Biochemist: A lysine in a loop, right beside a histidine, marks the site on our target, a DUF2218 domain-containing protein from Actinopolyspora. The binder is an antibody Fv, numbered sequentially along each chain.

The target sequence is: MLTSQAEVATERPQRYLAQLCKHFAHKADSEHDEEKGHVEFDVGRCDMHAEDRTLLLRARAEDREGIERVKQVVGTHLERFGARDELAVQWTDAEGS

The starting design is: VH: QVQLLESGAELARPGASVKLSCKASGYSATFPFAQWVRQRPGQGLEWIGAISPKSGEARYSQKFKGKATLTADTSSSTASMQLSSLASEDSAVYYCARNHLEIIYWGQGTSVTVSS VL: DIQMTQSPSSLSASLGGKVTITCKANQDIFSELAWYQHKPGKGPRLLIYYADFLESGISSRFSGSGSGRDYSFSISNLEPEDAATYYCLQDEQAQLTFGGGTKLEIK

A model of the two together, with the target as the first chain:
């Protein structure tokens, strides 16, 4: 199991968490509340936590191709949703996962 | 590689029913959704519906409610569509597709011919 | 329902040339638009997803752009194999809808 994490600085972490999860609800398995959420794809999963001034993303997949695809799809959507806030998603891969 | 193995061509009479199947290979039985689409001769593509194998929940285009019934079997990674009360206008190529991440990938299509 | 208006319905172009196809939605679809190539006897083949991302293994001669309601798809340096029908597809809502298609002929 490979993992990667991004800490996205934002004044609106709950808003973006809900936006991501609602967006994927008809394409993937997704649930959320005000502080936590997830999106599960066929190749991997992304868990999300709204923290103070931060949206935390945790991607996981069984292989390198899967983890890179989860990172791309979630990161791209969040950056487009948050373009006016200039959101940037930078992933840090876990060693030895 | 991801591949969709679709059932073979169908020849039916008006009023009959047929069941098309679509088996996914090369990915998990937990795939998010299977889609069904048709193309009648000389026409564009029409969405029929989608089903979540995990929940068993199906959604249909209004045009196909009562015509199509979708099921899925996660243990065999198979999605199926039954078409009932067939009429000549149901003659078409029927495509199975699946969601892979946010993307839809298509099978090769199954021909259904309805003739009297 | 989201409706997609694709233009033109057909076009003819020369080898090495460039063509552009458009799709317009009747409401904002937030870049949830894909472009497919469809040849007889085969399933539609994904080229572009999320309006402007190139699918893995697809030539960079294909490109997409747009946002909101207005989207464009282009093929540069046309090759004989590009003769096909092209469709846009929106998946912003669970009910998928397609453009009417564009038949491209290479002359």
């Amino acid at each position: 199991m490979l993992t990667s994490q991004a800490e996205v600085a934002t004044e609106r972490p709950q808003r973006y968490l809900a936006q991501l999860c609602k967006h994927f609800a008809h394409k993937a398995d997704s649930e959320h509340d005000e502080e936590k959420g997830h999106v599960e794809f066929d190749v991997g999963r992304c868990d999300m936590h709204a923290e103070d001034r931060t949206l935390l993303l945790r991607a996981r997949a069984e292989d390198r191709e899967g983890i890179e695809r989860v990172k791309q799809v979630v990161g791209t959507h969040l950056e487009r949703f948050g373009a006016r806030d200039e959101l940037a998603v930078q992933w840090t891969d876990a060693e030895g996962s | 590689q991801v591949q969709l193995l679709e059932s073979g061509a169908e020849l039916a009479r008006p009023g009959a029913s047929v069941k098309l199947s679509c088996k996914a290979s090369g990915y998990s039985a937990t795939f998010p959704f299977a889609q069904w689409v048709r193309q009648r001769p000389g026409q564009g593509l029409e969405w029929i519906g989608a089903i979540s194998p995990k929940s068993g929940e199906a959604r249909y285009s209004q045009k196909f409610k009562g015509k199509a019934t979708l099921t899925a079997d996660t243990s065999s990674s198979t999605a199926s569509m039954q078409l009932s009360s067939l009429a000549s206008e149901d003659s078409a190529v029927y495509y199975c597709a699946r969601n892979h991440l946010e993307i839809i990938y298509w099978g090769q299509g199954t021909s259904v011919t309805v003739s009297s | 329902d989201i409706q997609m208006t694709q233009s033109p319905s057909s076009l003819s172009a020369s080898l090495g040339g460039k063509v552009t196809i458009t799709c317009k939605a009747n409401q904002d679809i937030f870049s949830e638009l894909a472009w497919y190539q469809h040849k007889p006897g085969k399933g539609p083949r994904l080229l572009i997803y999320y309006a402007d991302f190139l699918e893995s293994g697809i030539s960079s001669r294909f490109s997409g752009s747009g946002s909101g309601r207005d989207y464009s798809f282009s093929i540069s340096n046309l090759e004989p194999e590009d003769a096909a029908t092209y469709y846009c597809l929106q998946d912003e809502q669970a009910q998928l809808t397609f453009g009417g298609g564009t038949k491209l002929e290479i002359k």

Structural biologist: The structures are computed, so every binding effect drawn from them is a prediction rather than a measurement.

Biochemist: Where does heavy-chain Phe33Met/Arg59Ser land relative to the starting design?

Structural biologist: Below it in predicted binding, so we keep the original. Phe33 in CDR-H1 rests against target His26 and Lys27, while Arg59 in CDR-H2 grazes His26. The variant cannot be placed reliably, and neither change can be blamed alone.

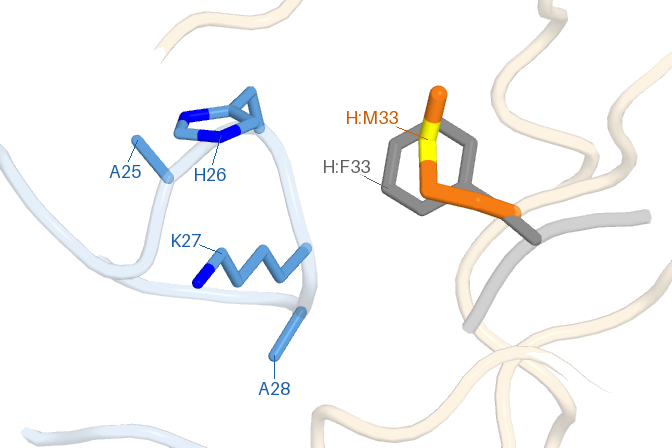
Heavy-chain Phe33Met, with the old side chain gray, the new one orange, and target Ala25, His26, Lys27 and Ala28 blue. These views use one predicted model apiece and draw its polar contacts as dashes; the text goes by what most predictions agree on, which may be fewer bonds.

Biochemist: Does light-chain Tyr50Asn bind less well in the model than the current lead?

Structural biologist: No, about as well, and it is not adopted. Tyr50 in CDR-L2 lies against target Thr76, His77 and Arg80, whereas asparagine only brushes Arg80. New contacts from CDR-L3 may offset the loss.

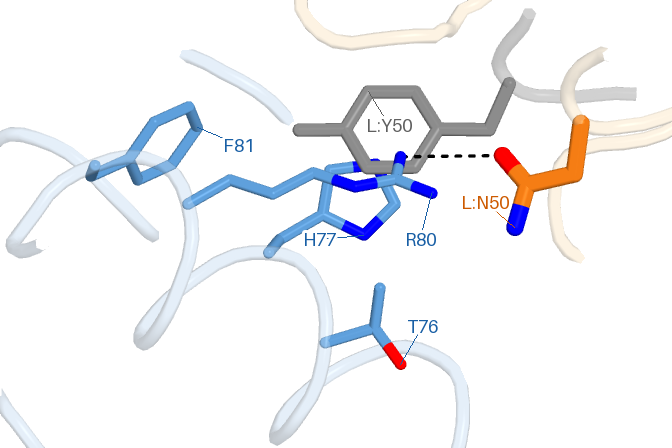
Light-chain Tyr50Asn with target Thr76, His77, Arg80 and Phe81.

Biochemist: Say whether light-chain Asp91Ala hurts or helps predicted binding.

Structural biologist: Neither, so aspartate stays. This CDR-L3 position loses its salt bridge to target Lys27, but keeps a backbone hydrogen bond with His26 and adds one with Lys27, which may compensate.

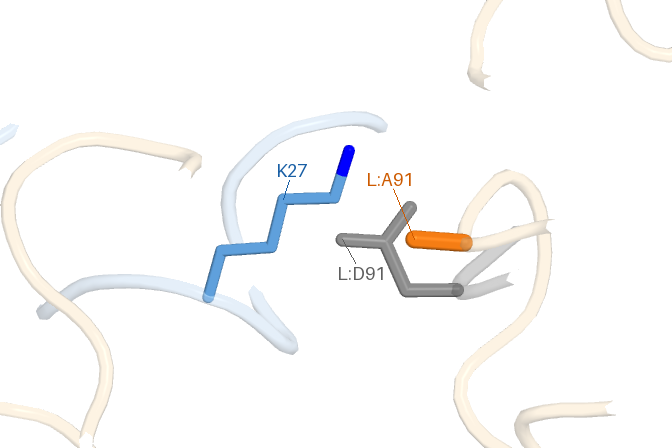
Light-chain Asp91Ala with target Lys27.

Biochemist: Should I expect light-chain Glu92Tyr to leave binding intact, or alter it?

Structural biologist: Expect it to improve; this becomes the current lead. Glu92 in CDR-L3 offers a backbone hydrogen bond with target His26. Tyrosine instead hydrogen-bonds to target Gln19, makes a backbone hydrogen bond with His23 and leans on Phe81. A ring with a polar tip seems suited to this partly aromatic, partly polar patch, though heavy-chain contacts shift too.

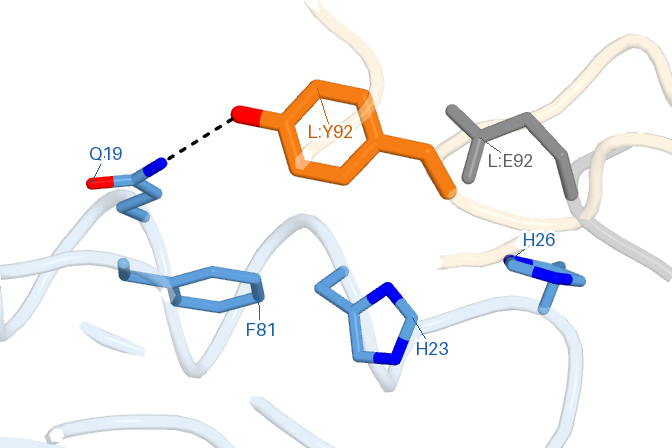
Light-chain Glu92Tyr with target Gln19, His23, His26 and Phe81.

Biochemist: With light-chain Leu96Ser, would binding suffer?

Structural biologist: Yes, predicted binding suffers badly, and leucine stays. Leu96 in CDR-L3 sits against target His26, while the serine variant has no dependable bound arrangement. A small polar side chain probably leaves that histidine ring unsupported.

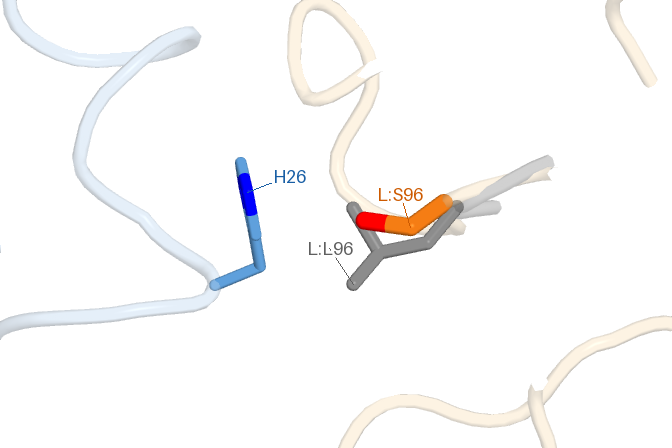
Light-chain Leu96Ser with target His26, the variant overlaid on the earlier design's pose.

Biochemist: Good or bad for binding: light-chain Ser31Ala/Glu32Asp?

Structural biologist: Good, by prediction, and both CDR-L1 changes carry forward. Ser31 touches and hydrogen-bonds to target Arg80; alanine still touches it, with a backbone hydrogen bond instead. Asp32 keeps the glutamate's contact with target His23 and hydrogen bond to His77, but no longer presses against His77. Compact side chains may fit these helices more comfortably, though this trial cannot divide the credit.

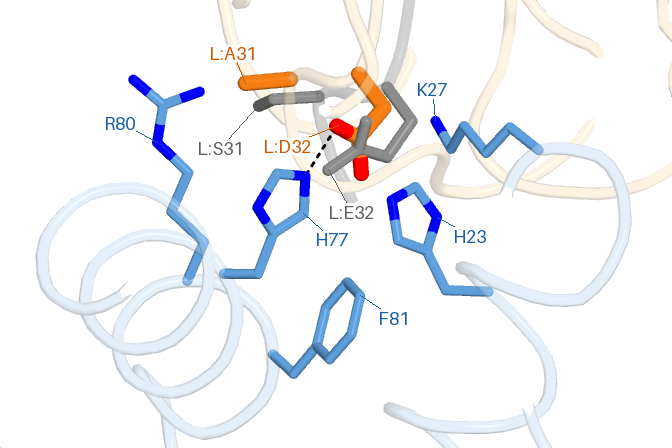
Light-chain Ser31Ala/Glu32Asp with target His23, Lys27, His77, Arg80 and Phe81.

Biochemist: Where does light-chain Leu96Phe land relative to the current lead?

Structural biologist: Below it in the predictions, so it is dropped. Phenylalanine meets target His26 as leucine does, but light-chain Asp91 and Tyr92 lose backbone hydrogen bonds with target Lys27 and His23, respectively. The bulkier ring may displace its own loop. Together with the serine result, that suggests a need for a medium-sized hydrophobic residue.

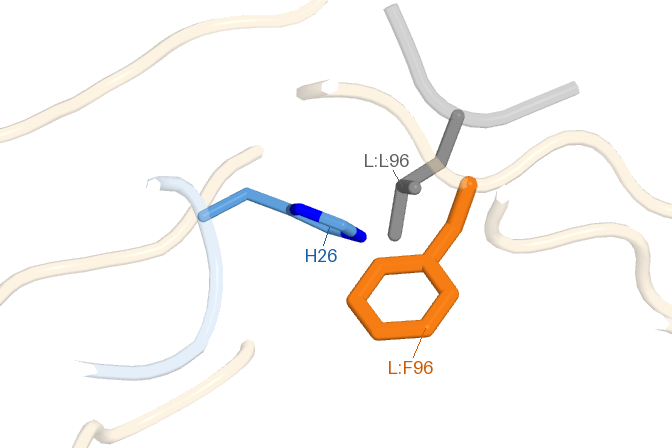
Light-chain Leu96Phe with target His26.

Biochemist: Does heavy-chain Glu102Asp bind less well than the current lead?

Structural biologist: No, it is predicted to bind better, and takes over. Both acids, in CDR-H3, form a salt bridge with target Lys27, touch Phe24 and hydrogen-bond to His77. Aspartate gives up contacts with target His23 and Val73, while light-chain Tyr92 settles against His23. The shorter acid may hold the same charge pairing with less flexibility, but the contacts alone do not explain the gain.

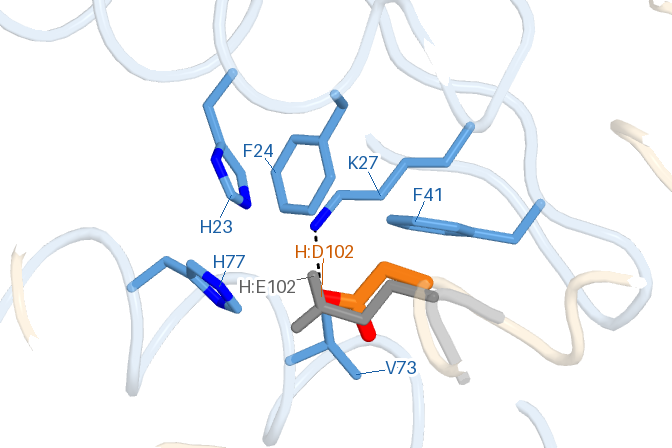
Heavy-chain Glu102Asp with target His23, Phe24, Lys27, Val73 and His77.

Biochemist: Say whether heavy-chain Ser52Phe hurts or helps.

Structural biologist: It hurts modelled binding, so serine stays. Ser52 in CDR-H2 hydrogen-bonds to target Asp29; phenylalanine instead lies along His26, Lys27 and Ala28. Heavy-chain Phe33 loses target Ala28 and Asp29, and heavy-chain Gln35 loses its hydrogen bond to the His26 backbone. The ring appears to crowd its neighbours, outweighing some new light-chain contacts.

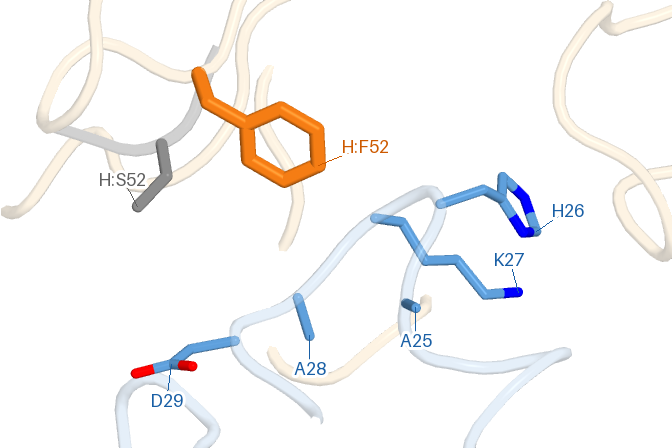
Heavy-chain Ser52Phe with target Ala25 through Asp29.

Biochemist: Should I expect heavy-chain Lys54Arg to leave binding intact, or alter it?

Structural biologist: Expect it intact; we keep lysine. Both residues, in CDR-H2, touch target Asp29, and the salt bridge moves from target Glu40 to Asp29. One acidic partner seems about as useful as the other.

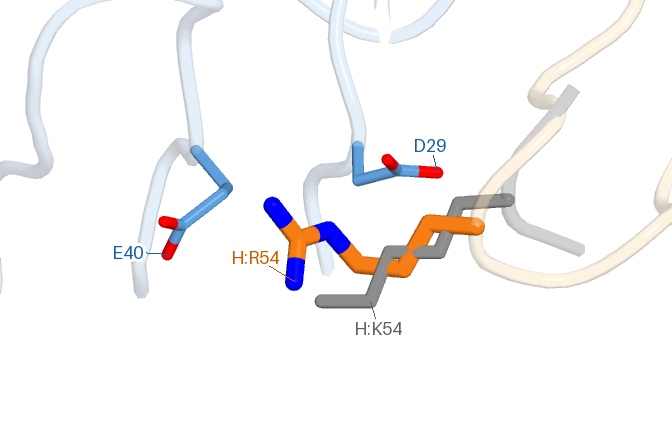
Heavy-chain Lys54Arg with target Asp29 and Glu40.

Biochemist: With light-chain Phe53Arg, would binding suffer?

Structural biologist: No, it is predicted to hold steady, and the current lead stands. Phe53 in CDR-L2 now only skims target Gln72, Thr76 and Arg80. Arginine puts a positive charge near Arg80, but there may be enough room at this edge to soften the repulsion.

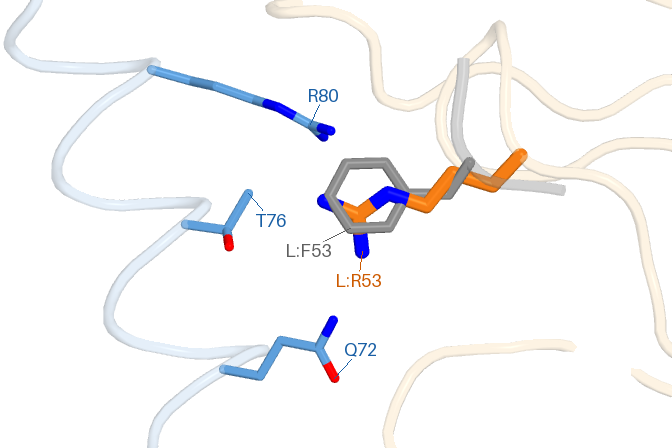
Light-chain Phe53Arg with target Gln72, Thr76 and Arg80.

Biochemist: Good or bad for binding: light-chain Tyr50Trp?

Structural biologist: Good in the model, and it carries forward. Tryptophan keeps tyrosine's contact with target His77 and backbone hydrogen bond with Arg80, and extends onto Gln72 and Val73. Heavy-chain Asp102 also replaces heavy-chain Leu101 against Val73. Since asparagine is tolerated in the starting design, a ring seems optional here, yet a broader one may pay by covering more helix.

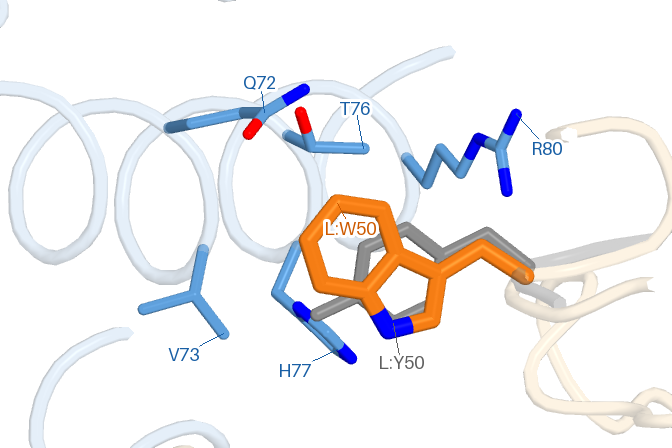
Light-chain Tyr50Trp with target Gln72, Val73, Thr76, His77 and Arg80.

Biochemist: Where does heavy-chain Phe33Glu land relative to the current lead?

Structural biologist: Below it in computed binding, so phenylalanine stays. The ring spans target His26 through Asp29, whereas glutamate holds only His26, through packing and a hydrogen bond between backbones. Heavy-chain Gln35 and Ser52 also lose their hydrogen bonds to that loop. Despite gains elsewhere, a flexible acid seems a poor substitute for the broad ring.

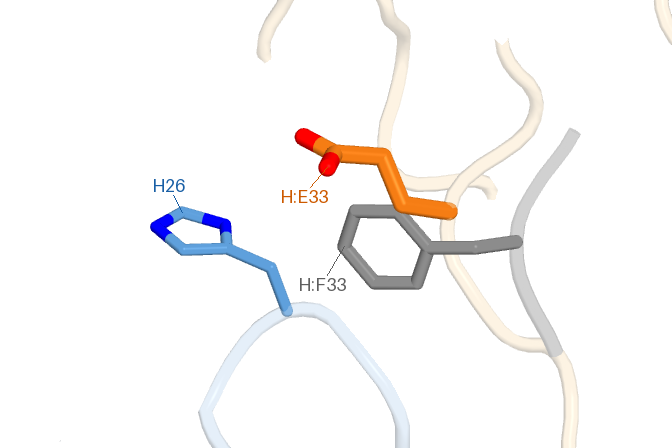
Heavy-chain Phe33Glu with target His26, the old binder overlaid on the new pose.

Biochemist: Does light-chain Asp52Glu bind less well than the current lead?

Structural biologist: No, about as well by prediction, and it is not adopted. Either acid at this CDR-L2 position forms a salt bridge with target Arg80, so the extra length apparently matters little.

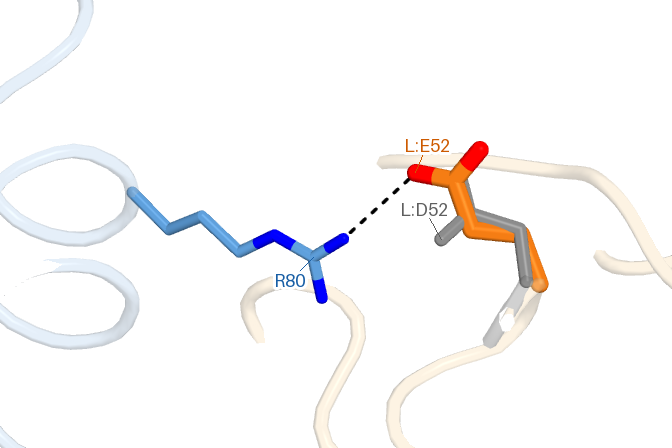
Light-chain Asp52Glu with target Arg80.

Biochemist: Say whether heavy-chain Asn99Tyr hurts or helps.

Structural biologist: It hurts predicted binding greatly and is discarded. Both residues, in CDR-H3, touch target Lys27. With tyrosine, heavy-chain Pro32, Phe33 and Gln35 lose contacts with target Asp42, Asp29 and His26, respectively, although heavy-chain Lys54 gains a salt bridge to Asp29. The added bulk may wedge the surfaces apart.

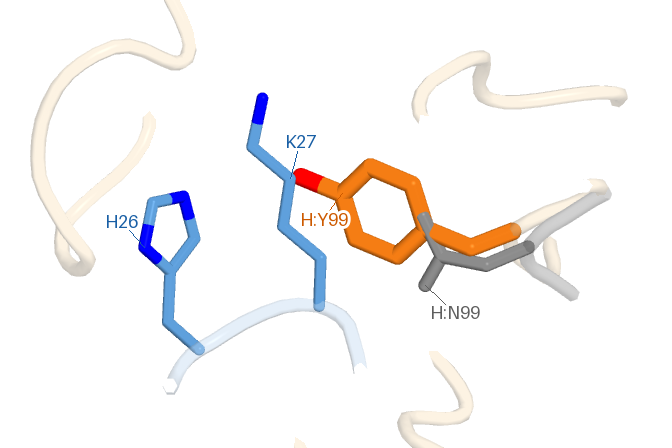
Heavy-chain Asn99Tyr with target His26 and Lys27.

Biochemist: Which design comes out best overall?

Structural biologist: The one combining heavy-chain Glu102Asp with light-chain Ser31Ala/Glu32Asp/Tyr50Trp/Glu92Tyr. Its predicted binding is far better than the starting design's, and its interface is modelled with confidence.

Its sequence is: VH: QVQLLESGAELARPGASVKLSCKASGYSATFPFAQWVRQRPGQGLEWIGAISPKSGEARYSQKFKGKATLTADTSSSTASMQLSSLASEDSAVYYCARNHLDIIYWGQGTSVTVSS VL: DIQMTQSPSSLSASLGGKVTITCKANQDIFADLAWYQHKPGKGPRLLIYWADFLESGISSRFSGSGSGRDYSFSISNLEPEDAATYYCLQDYQAQLTFGGGTKLEIK

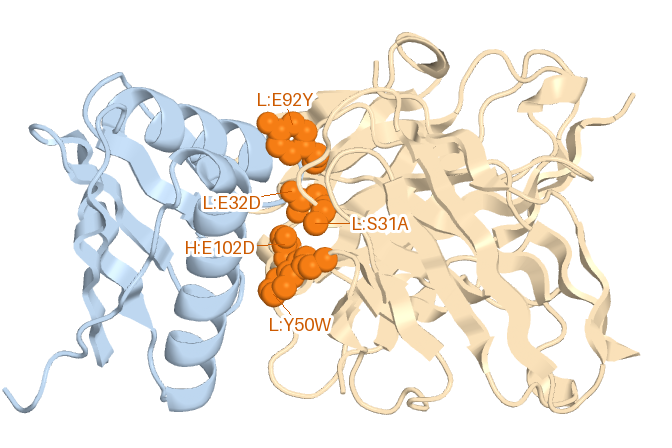
The whole final complex, with the target pale blue, the binder pale orange and side chains that differ from the start as orange spheres.

Biochemist: So what does this target want from a binder?

Structural biologist: Against the target helices, the predictions favor large aromatics: light-chain Tyr92 on target His23 and Phe81, and light-chain Trp50 across target Gln72, Val73 and His77. They favor a short acid at heavy-chain 102, linking target Lys27 and His77, and the compact light-chain pair Ala31 and Asp32.

Around target His26 through Asp29, they favor a ring at heavy-chain 33, leucine at light-chain 96, and small polar residues at heavy-chain 52 and 99. Heavy-chain His100 and Leu101 hold the region around target Asp42, though no trial varies them. Heavy-chain 54 and light-chain 52, 53 and 91 each tolerate the one alternative tried.

The predictions argue against swapping heavy-chain Phe33 for an acid, shrinking light-chain Leu96 to a small polar residue, or adding rings beside target His26 and Lys27, where the fit already appears snug.